Minibinder variants against adenosylcobinamide kinase

The target was adenosylcobinamide kinase from Bacillales: MHFVTGGAYNGKSKWVKRVYDLESEVLWLSGYQEEQPRRKDFQGKTVVLQGLDGWIQADAKKMAADAIREKWQEIIAGWRIWEKGSDERSCIIIGSDLSKGIVPMEASDRRWRDACGWVYQDVAALSSRVDIIWYGVNQRIK

Starting binder: MTVPEKRRSLLQGLEFLRENVLTAGAYRDQIMIYSRMKREESNAELRGLTQMLIDNAKRRLAQL

In silico complex, binder last:
Amino acid sequence: MHFVTGGAYNGKSKWVKRVYDLESEVLWLSGYQEEQPRRKDFQGKTVVLQGLDGWIQADAKKMAADAIREKWQEIIAGWRIWEKGSDERSCIIIGSDLSKGIVPMEASDRRWRDACGWVYQDVAALSSRVDIIWYGVNQRIK
Amino acid sequence: MTVPEKRRSLLQGLEFLRENVLTAGAYRDQIMIYSRMKREESNAELRGLTQMLIDNAKRRLAQL
Repeated sequence: MHFVTGGAYNGKSKWVKRVYDLESEVLWLSGYQEEQPRRKDFQGKTVVLQGLDGWIQADAKKMAADAIREKWQEIIAGWRIWEKGSDERSCIIIGSDLSKGIVPMEASDRRWRDACGWVYQDVAALSSRVDIIWYGVNQRIK
Repeated sequence: MTVPEKRRSLLQGLEFLRENVLTAGAYRDQIMIYSRMKREESNAELRGLTQMLIDNAKRRLAQL
């Protein structure tokens, strides 16, 4: 798996599109527009899971942060299993770093921030590559 | 990362600056981050591109 993170509006999705030359045969799933992706809906050779922070935000409205982490540990393990089912498969996960841009006003915002921090650590641990995007420029950290 | 990969990334950073108007805090972050990248870079072309990013961010910050 390839995990791509960085601040909101830092150009993460555009960077992924250019690096992977993703003009065709790519499934884009968005945490800002869609409910949580089901592994049975995965198709083709490349899946981009955009907006992991968006799916976690929805969970944070109804779940404690530790329960969110446990749920997502199972989900990301399933994504890795799908990717390992073929050498031609690629799973790319994009999540916004919330640590610099959010002052939590509600308890659910605190759960959201905490859950993203923990889930991102777990995604990074399972990923073979990790990049941070700084205003269009990447920094590879794994 | 290879030199071609780093060149492409830095050119994408220049494009990002052309396409966006940022906050003062964002320009200060760019200056700090890109200055560190330049100090760690030995390739003269890549150092030059990184300096262009720094100079553009400083110019934008001064205009705010």

All structures and binding effects described here were computed, and confirming them would take experiments.

The first mutant combined A26I and L53F. Binder A26, in helix 2, had rested against target Y135, while L53, in helix 3, had grazed target V137. Where these changes were made, predicted affinity slipped. No reliable complex emerged, possibly because one of the larger side chains lacked room.

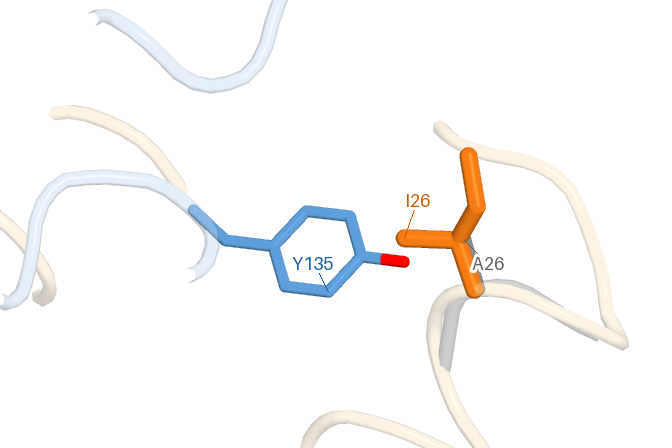
A26I beside target Y135, overlaid on the parent's pose, with the old side chain gray, the new one orange and the target blue. Throughout, dashed lines are the polar contacts of just the one model drawn; a bond that most other predictions lack is treated as absent in the text.

The next mutant carried L10A, Q12D and Y34N. In helix 1, L10 had brushed target V137 and Q12 had touched target R18. In helix 2, Y34 had hydrogen-bonded to the target backbone at W134 and Y135 and leaned on V137. With these changes installed, the binder was predicted to be inferior. It could not be placed confidently; shortening positions 10 and 34 may have uncovered hydrophobic target surface.

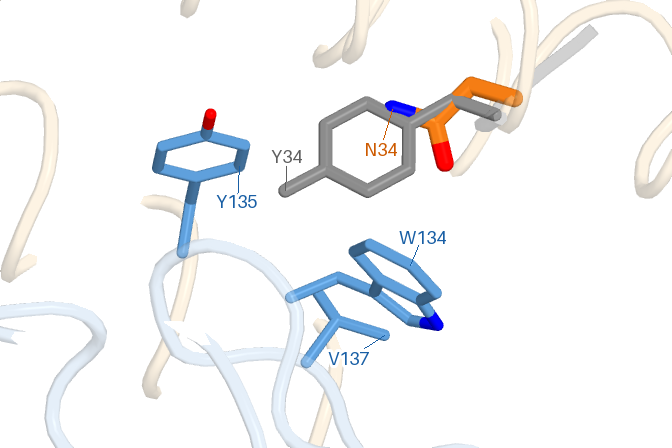
Y34N on the parent's pose, near target W134, Y135 and V137.

L22M, A26I and Y34W altered three binder residues that contacted target Y135, including L22 in the loop after helix 1. The computed outcome was a binder likely looser than the parent. Its placement was uncertain, and crowding around that tyrosine was one possible cause.

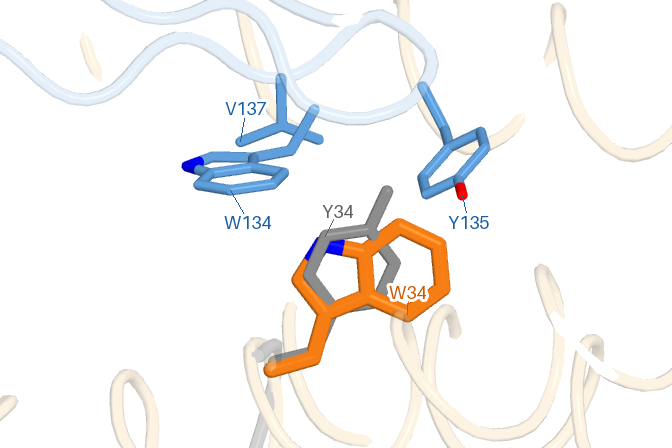
Y34W on the parent's pose, near target W134, Y135 and V137.

F16Y, L17V and Y34F were evaluated together. In helix 1, F16 had lain against target Y9, N10, Y135 and G136, whereas L17 had no steady partner; Y34 had bonded to the target backbone. The resulting binder was predicted to be far tighter and became the parent. Y16 hydrogen-bonded to the backbone of target Y9, and F34 nestled against target W134, Y135 and V137, a patch that may prefer a nonpolar ring. Binder M1 and L10 gained contacts with target R140 and V137, respectively, while E15 lost target K14 and M37 lost target V137. No single change could be credited.

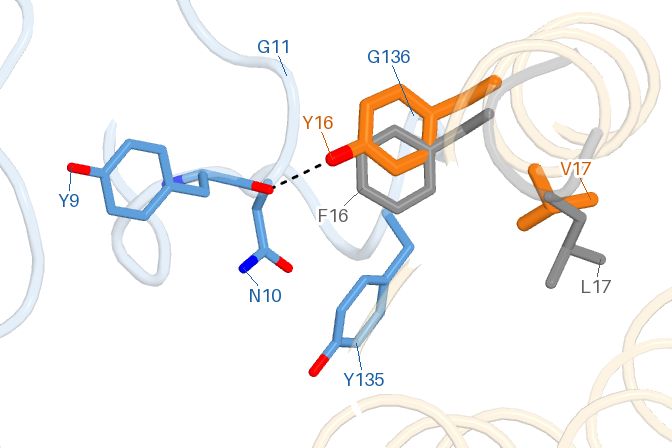
F16Y and L17V with target Y9, N10, G11, Y135 and G136.

Y16M, E19D and F34V replaced both of those rings and shortened binder E19, which had formed a salt bridge with target K14. Where these changes were made, modelled affinity fell sharply. No dependable pose remained, plausibly because the smaller side chains covered less surface and aspartate had less reach.

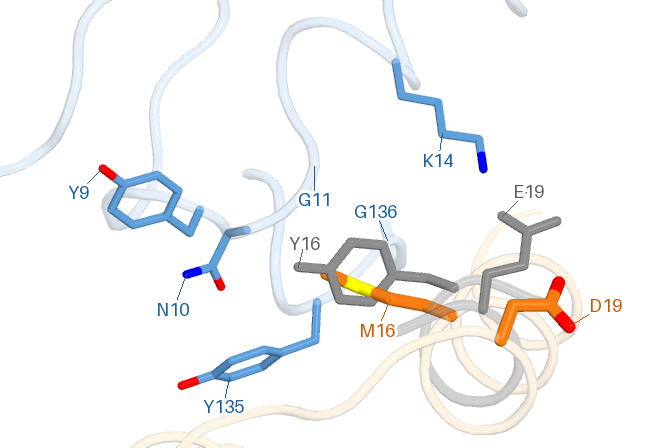
Y16M and E19D on the parent's pose, near target Y9, N10, K14 and Y135.

Y16F and Q30L removed the hydroxyl bonded to target Y9 and replaced a helix 2 glutamine lying against target Y135. With both installed, the binder was predicted to be superior, and it was carried forward. F16 touched the same target residues without the hydrogen bond, and L30 still met target Y135, although binder A26 drew away from it. The bond thus appeared dispensable, at least alongside leucine at position 30.

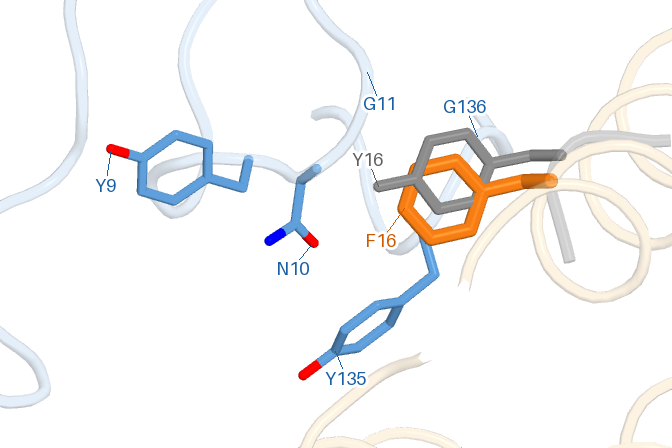
Y16F with target Y9, N10, G11, Y135 and G136.

S9G, A26L and D29I came next. Binder S9 had hydrogen-bonded to the backbone and side chain of target N138, and A26 had skimmed target Y135. D29, in helix 2, had formed a salt bridge with target K100 and a hydrogen bond with Y135. The predicted outcome was much looser binding than the parent's. No pose was convincing, perhaps because neither glycine nor isoleucine could supply those polar side-chain bonds.

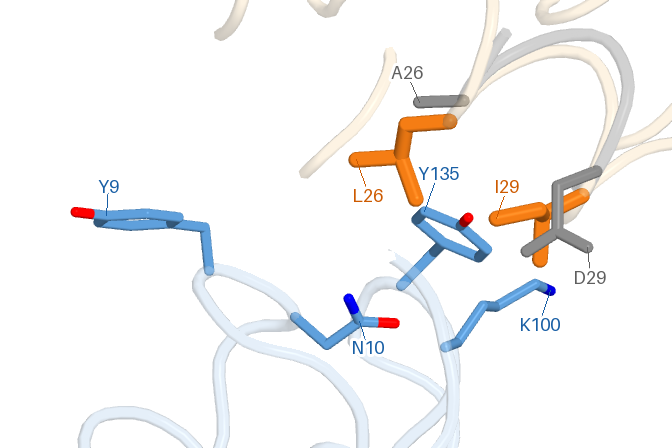
D29I and A26L on the parent's pose, near target Y9, N10, K100 and Y135.

Q12F, L22F and L30Q were then evaluated. Binder Q12 had touched only target R18, and both leucines had touched target Y135. The result was a tighter predicted binder, which became the parent. F12 spread across target K14, W15, R18 and G136, while F22 and Q30 stayed on target Y135. Binder F16 added target G11 and K14, and A26 regained target Y135. A ring at position 12 probably suited the tryptophan and the long aliphatic stems of lysine and arginine, although its effect was not isolated.

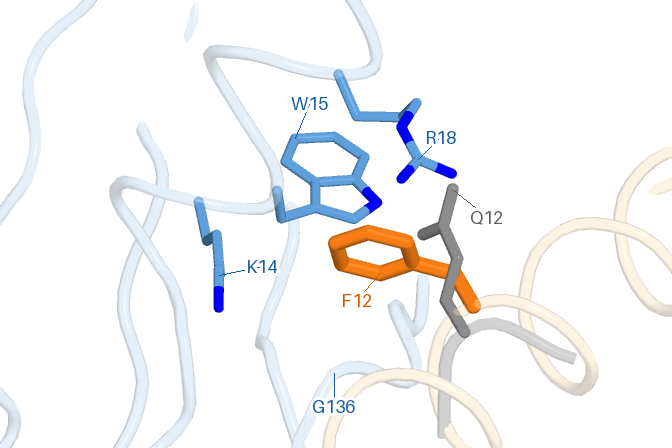
Q12F with target K14, W15, R18 and G136.

L10M, F22Y and D29S changed the leucine on target V137, the loop ring on target Y135 and the aspartate linking target K100 and Y135. Where these were made, computed affinity declined. M10 and Y22 kept their partners and S29 still bonded to target Y135, but binder A26 lost its contact there. The salt bridge to target K100 also vanished, a plausible cost of removing the negative charge.

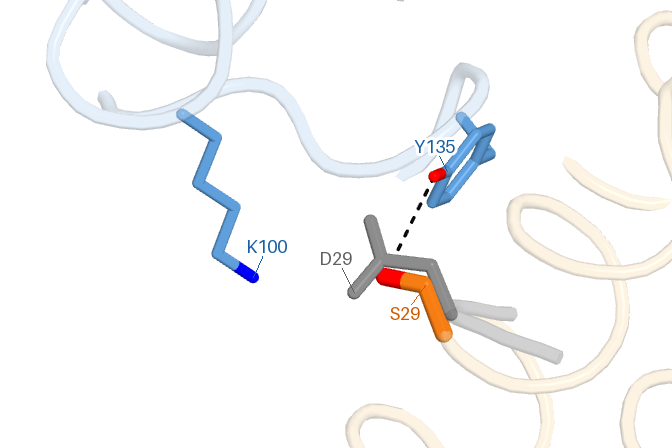
D29S with target K100 and Y135.

F16L, F22L and F34P removed three binder rings surrounding target Y135. With them installed, the binder was expected to be markedly inferior. It found no well-defined position, possibly because aromatic packing was lost and proline disrupted helix 2.

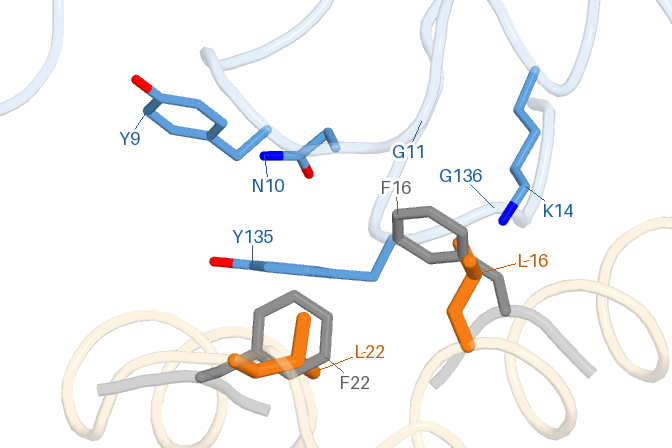
F16L and F22L on the parent's pose, near target N10, K14, Y135 and G136.

S9A, F34A and L53K replaced the serine bonded to target N138, the ring on target W134, Y135 and V137, and a leucine at the fringe of that valine. The modelled outcome was a binder likely far looser than the parent. Its pose was unresolved, but alanine presumably could provide neither serine's hydrogen bonds nor the ring's coverage.

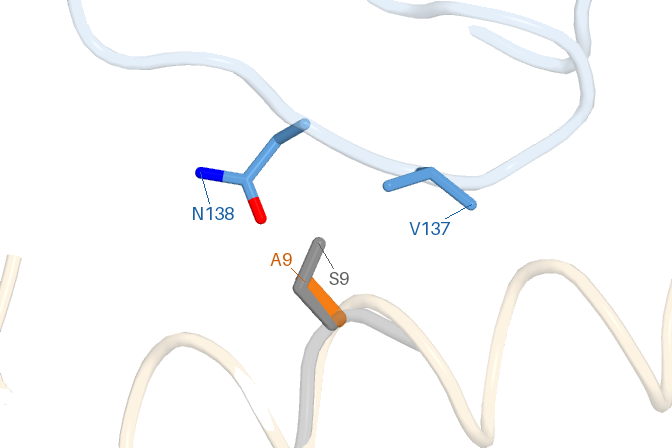
S9A on the parent's pose, near target V137 and N138.

E15Y, A26W and M37V were evaluated next. Binder E15 had paired with target R18, A26 had touched target Y135, and M37 had lain across target W134 and V137. The resulting binder was predicted to be much looser. No trustworthy complex was obtained; a lost salt bridge, an oversized tryptophan or valine's short reach could each have contributed.

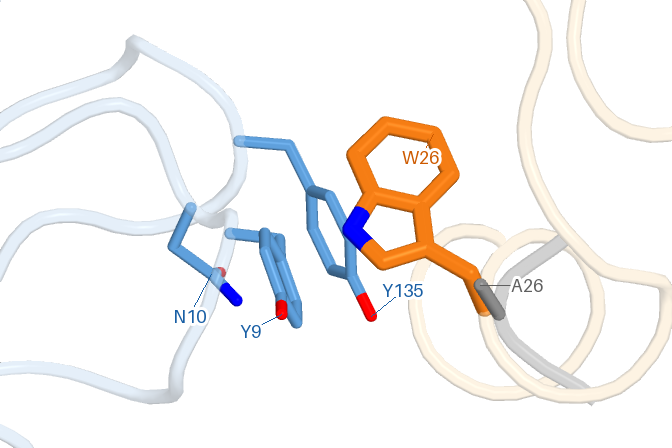
A26W on the parent's pose, near target Y9, N10 and Y135.

Another mutant combined G13E, F34Q and M37L. G13, in helix 1, had lightly touched target Y135, G136 and V137, while F34 and M37 had covered target W134 and V137. Where these changes were made, predicted affinity dropped steeply. The binder had no settled pose; glutamate may have been too large for the glycine's space, and glutamine too polar for the hydrophobic patch.

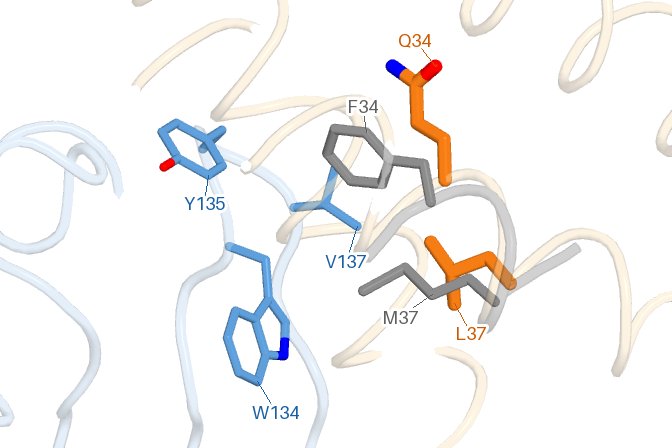
F34Q and M37L on the parent's pose, near target W134, Y135 and V137.

G13K, Q30F and M37L changed the same glycine and methionine, along with the glutamine on target Y135. With these installed, the binder was computed to be far inferior. Its placement was again uncertain. Similar results with opposite charges at position 13 suggested a problem of size, although both mutants also carried M37L.

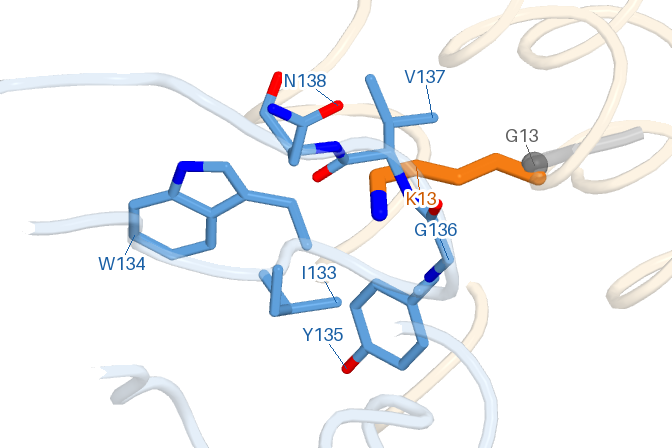
G13K on the parent's pose, beside target residues I133 through N138.

F12D, F22Y and Q30Y replaced the ring spanning target K14, W15, R18 and G136, plus two residues on target Y135. The predicted outcome was far weaker binding than the parent's. D12 formed a salt bridge with target R18 but reached none of the ring's other partners. Both new tyrosines met target Y135, yet binder A26 and D29 lost their packing there, and L10 left target V137. The new charge pair apparently could not offset these losses.

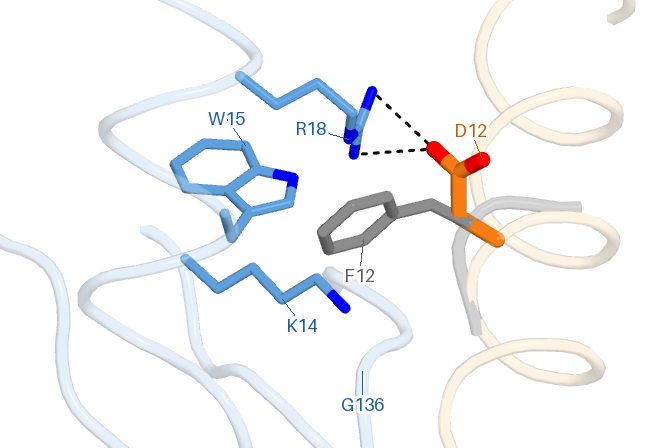
F12D with target K14, W15, R18 and G136.

G13S and E15Y were evaluated as a pair, changing the glycine near target G136 and the glutamate paired with target R18. The resulting binder was much looser by prediction. S13 bonded to the backbone of target Y135 and touched G136, but Y15 found no steady partner. Binder M1, L10 and F16 lost target R140, V137 and G136, respectively. Even serine may have displaced helix 1, though the missing salt bridge could also have mattered.

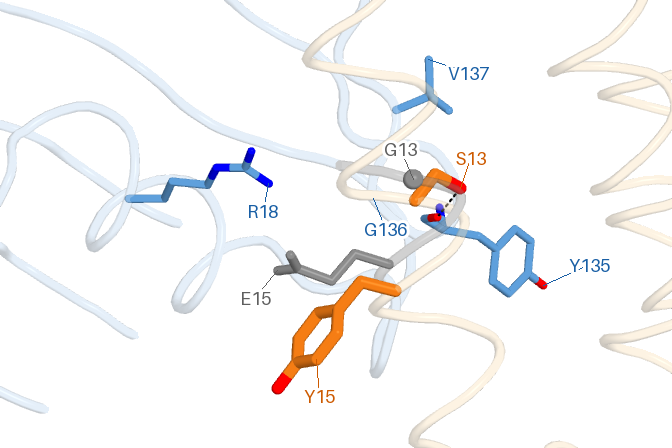
G13S and E15Y with target R18, Y135, G136 and V137.

F12Q and I33Y replaced the ring beside target W15 and a helix 2 isoleucine on target W134 and Y135. Where both were made, expected affinity fell substantially. Q12 reached only target R18, and Y33 only target W134. Binder F34 and M37 lost target W134, and M37 also lost target V137, suggesting that the tyrosine displaced its neighbors while helix 1 lost coverage.

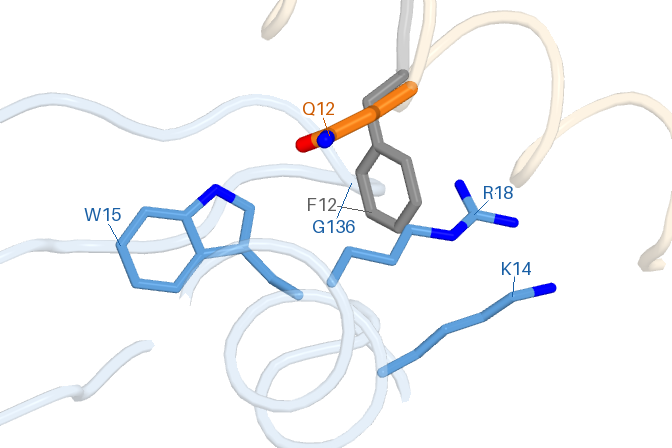
F12Q with target K14, W15, R18 and G136.

The best design carried Q12F, L17V, L22F and Y34F relative to the start and was predicted to bind far more tightly, with a confidently modelled interface: MTVPEKRRSLLFGLEFVRENVFTAGAYRDQIMIFSRMKREESNAELRGLTQMLIDNAKRRLAQL

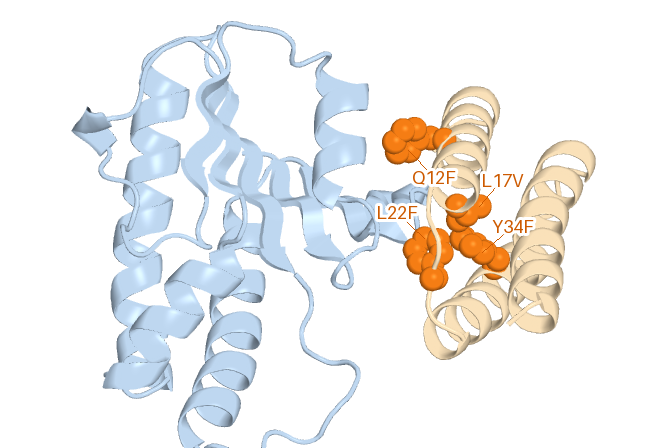
The final complex, with the target pale blue, the binder pale orange and side chains that differ from the start as orange spheres.

Overall, the predictions favored a nonpolar surface around target W134, Y135 and V137, built from binder F16, F22 and F34 with L10, I33 and M37, plus a ring at position 12 against target K14, W15 and R18. They also favored keeping polar anchors: S9 for target N138, and acidic E15, E19 and D29 for target R18, K14 and K100, respectively. Binder position 30 accommodated glutamine or leucine. Because changes were always combined, individual preferences remained inferences, but the predictions argued against enlarging binder G13, A26 or I33, placing a ring at position 30, removing the polar anchors, or trading the interface phenylalanines for smaller or more polar residues.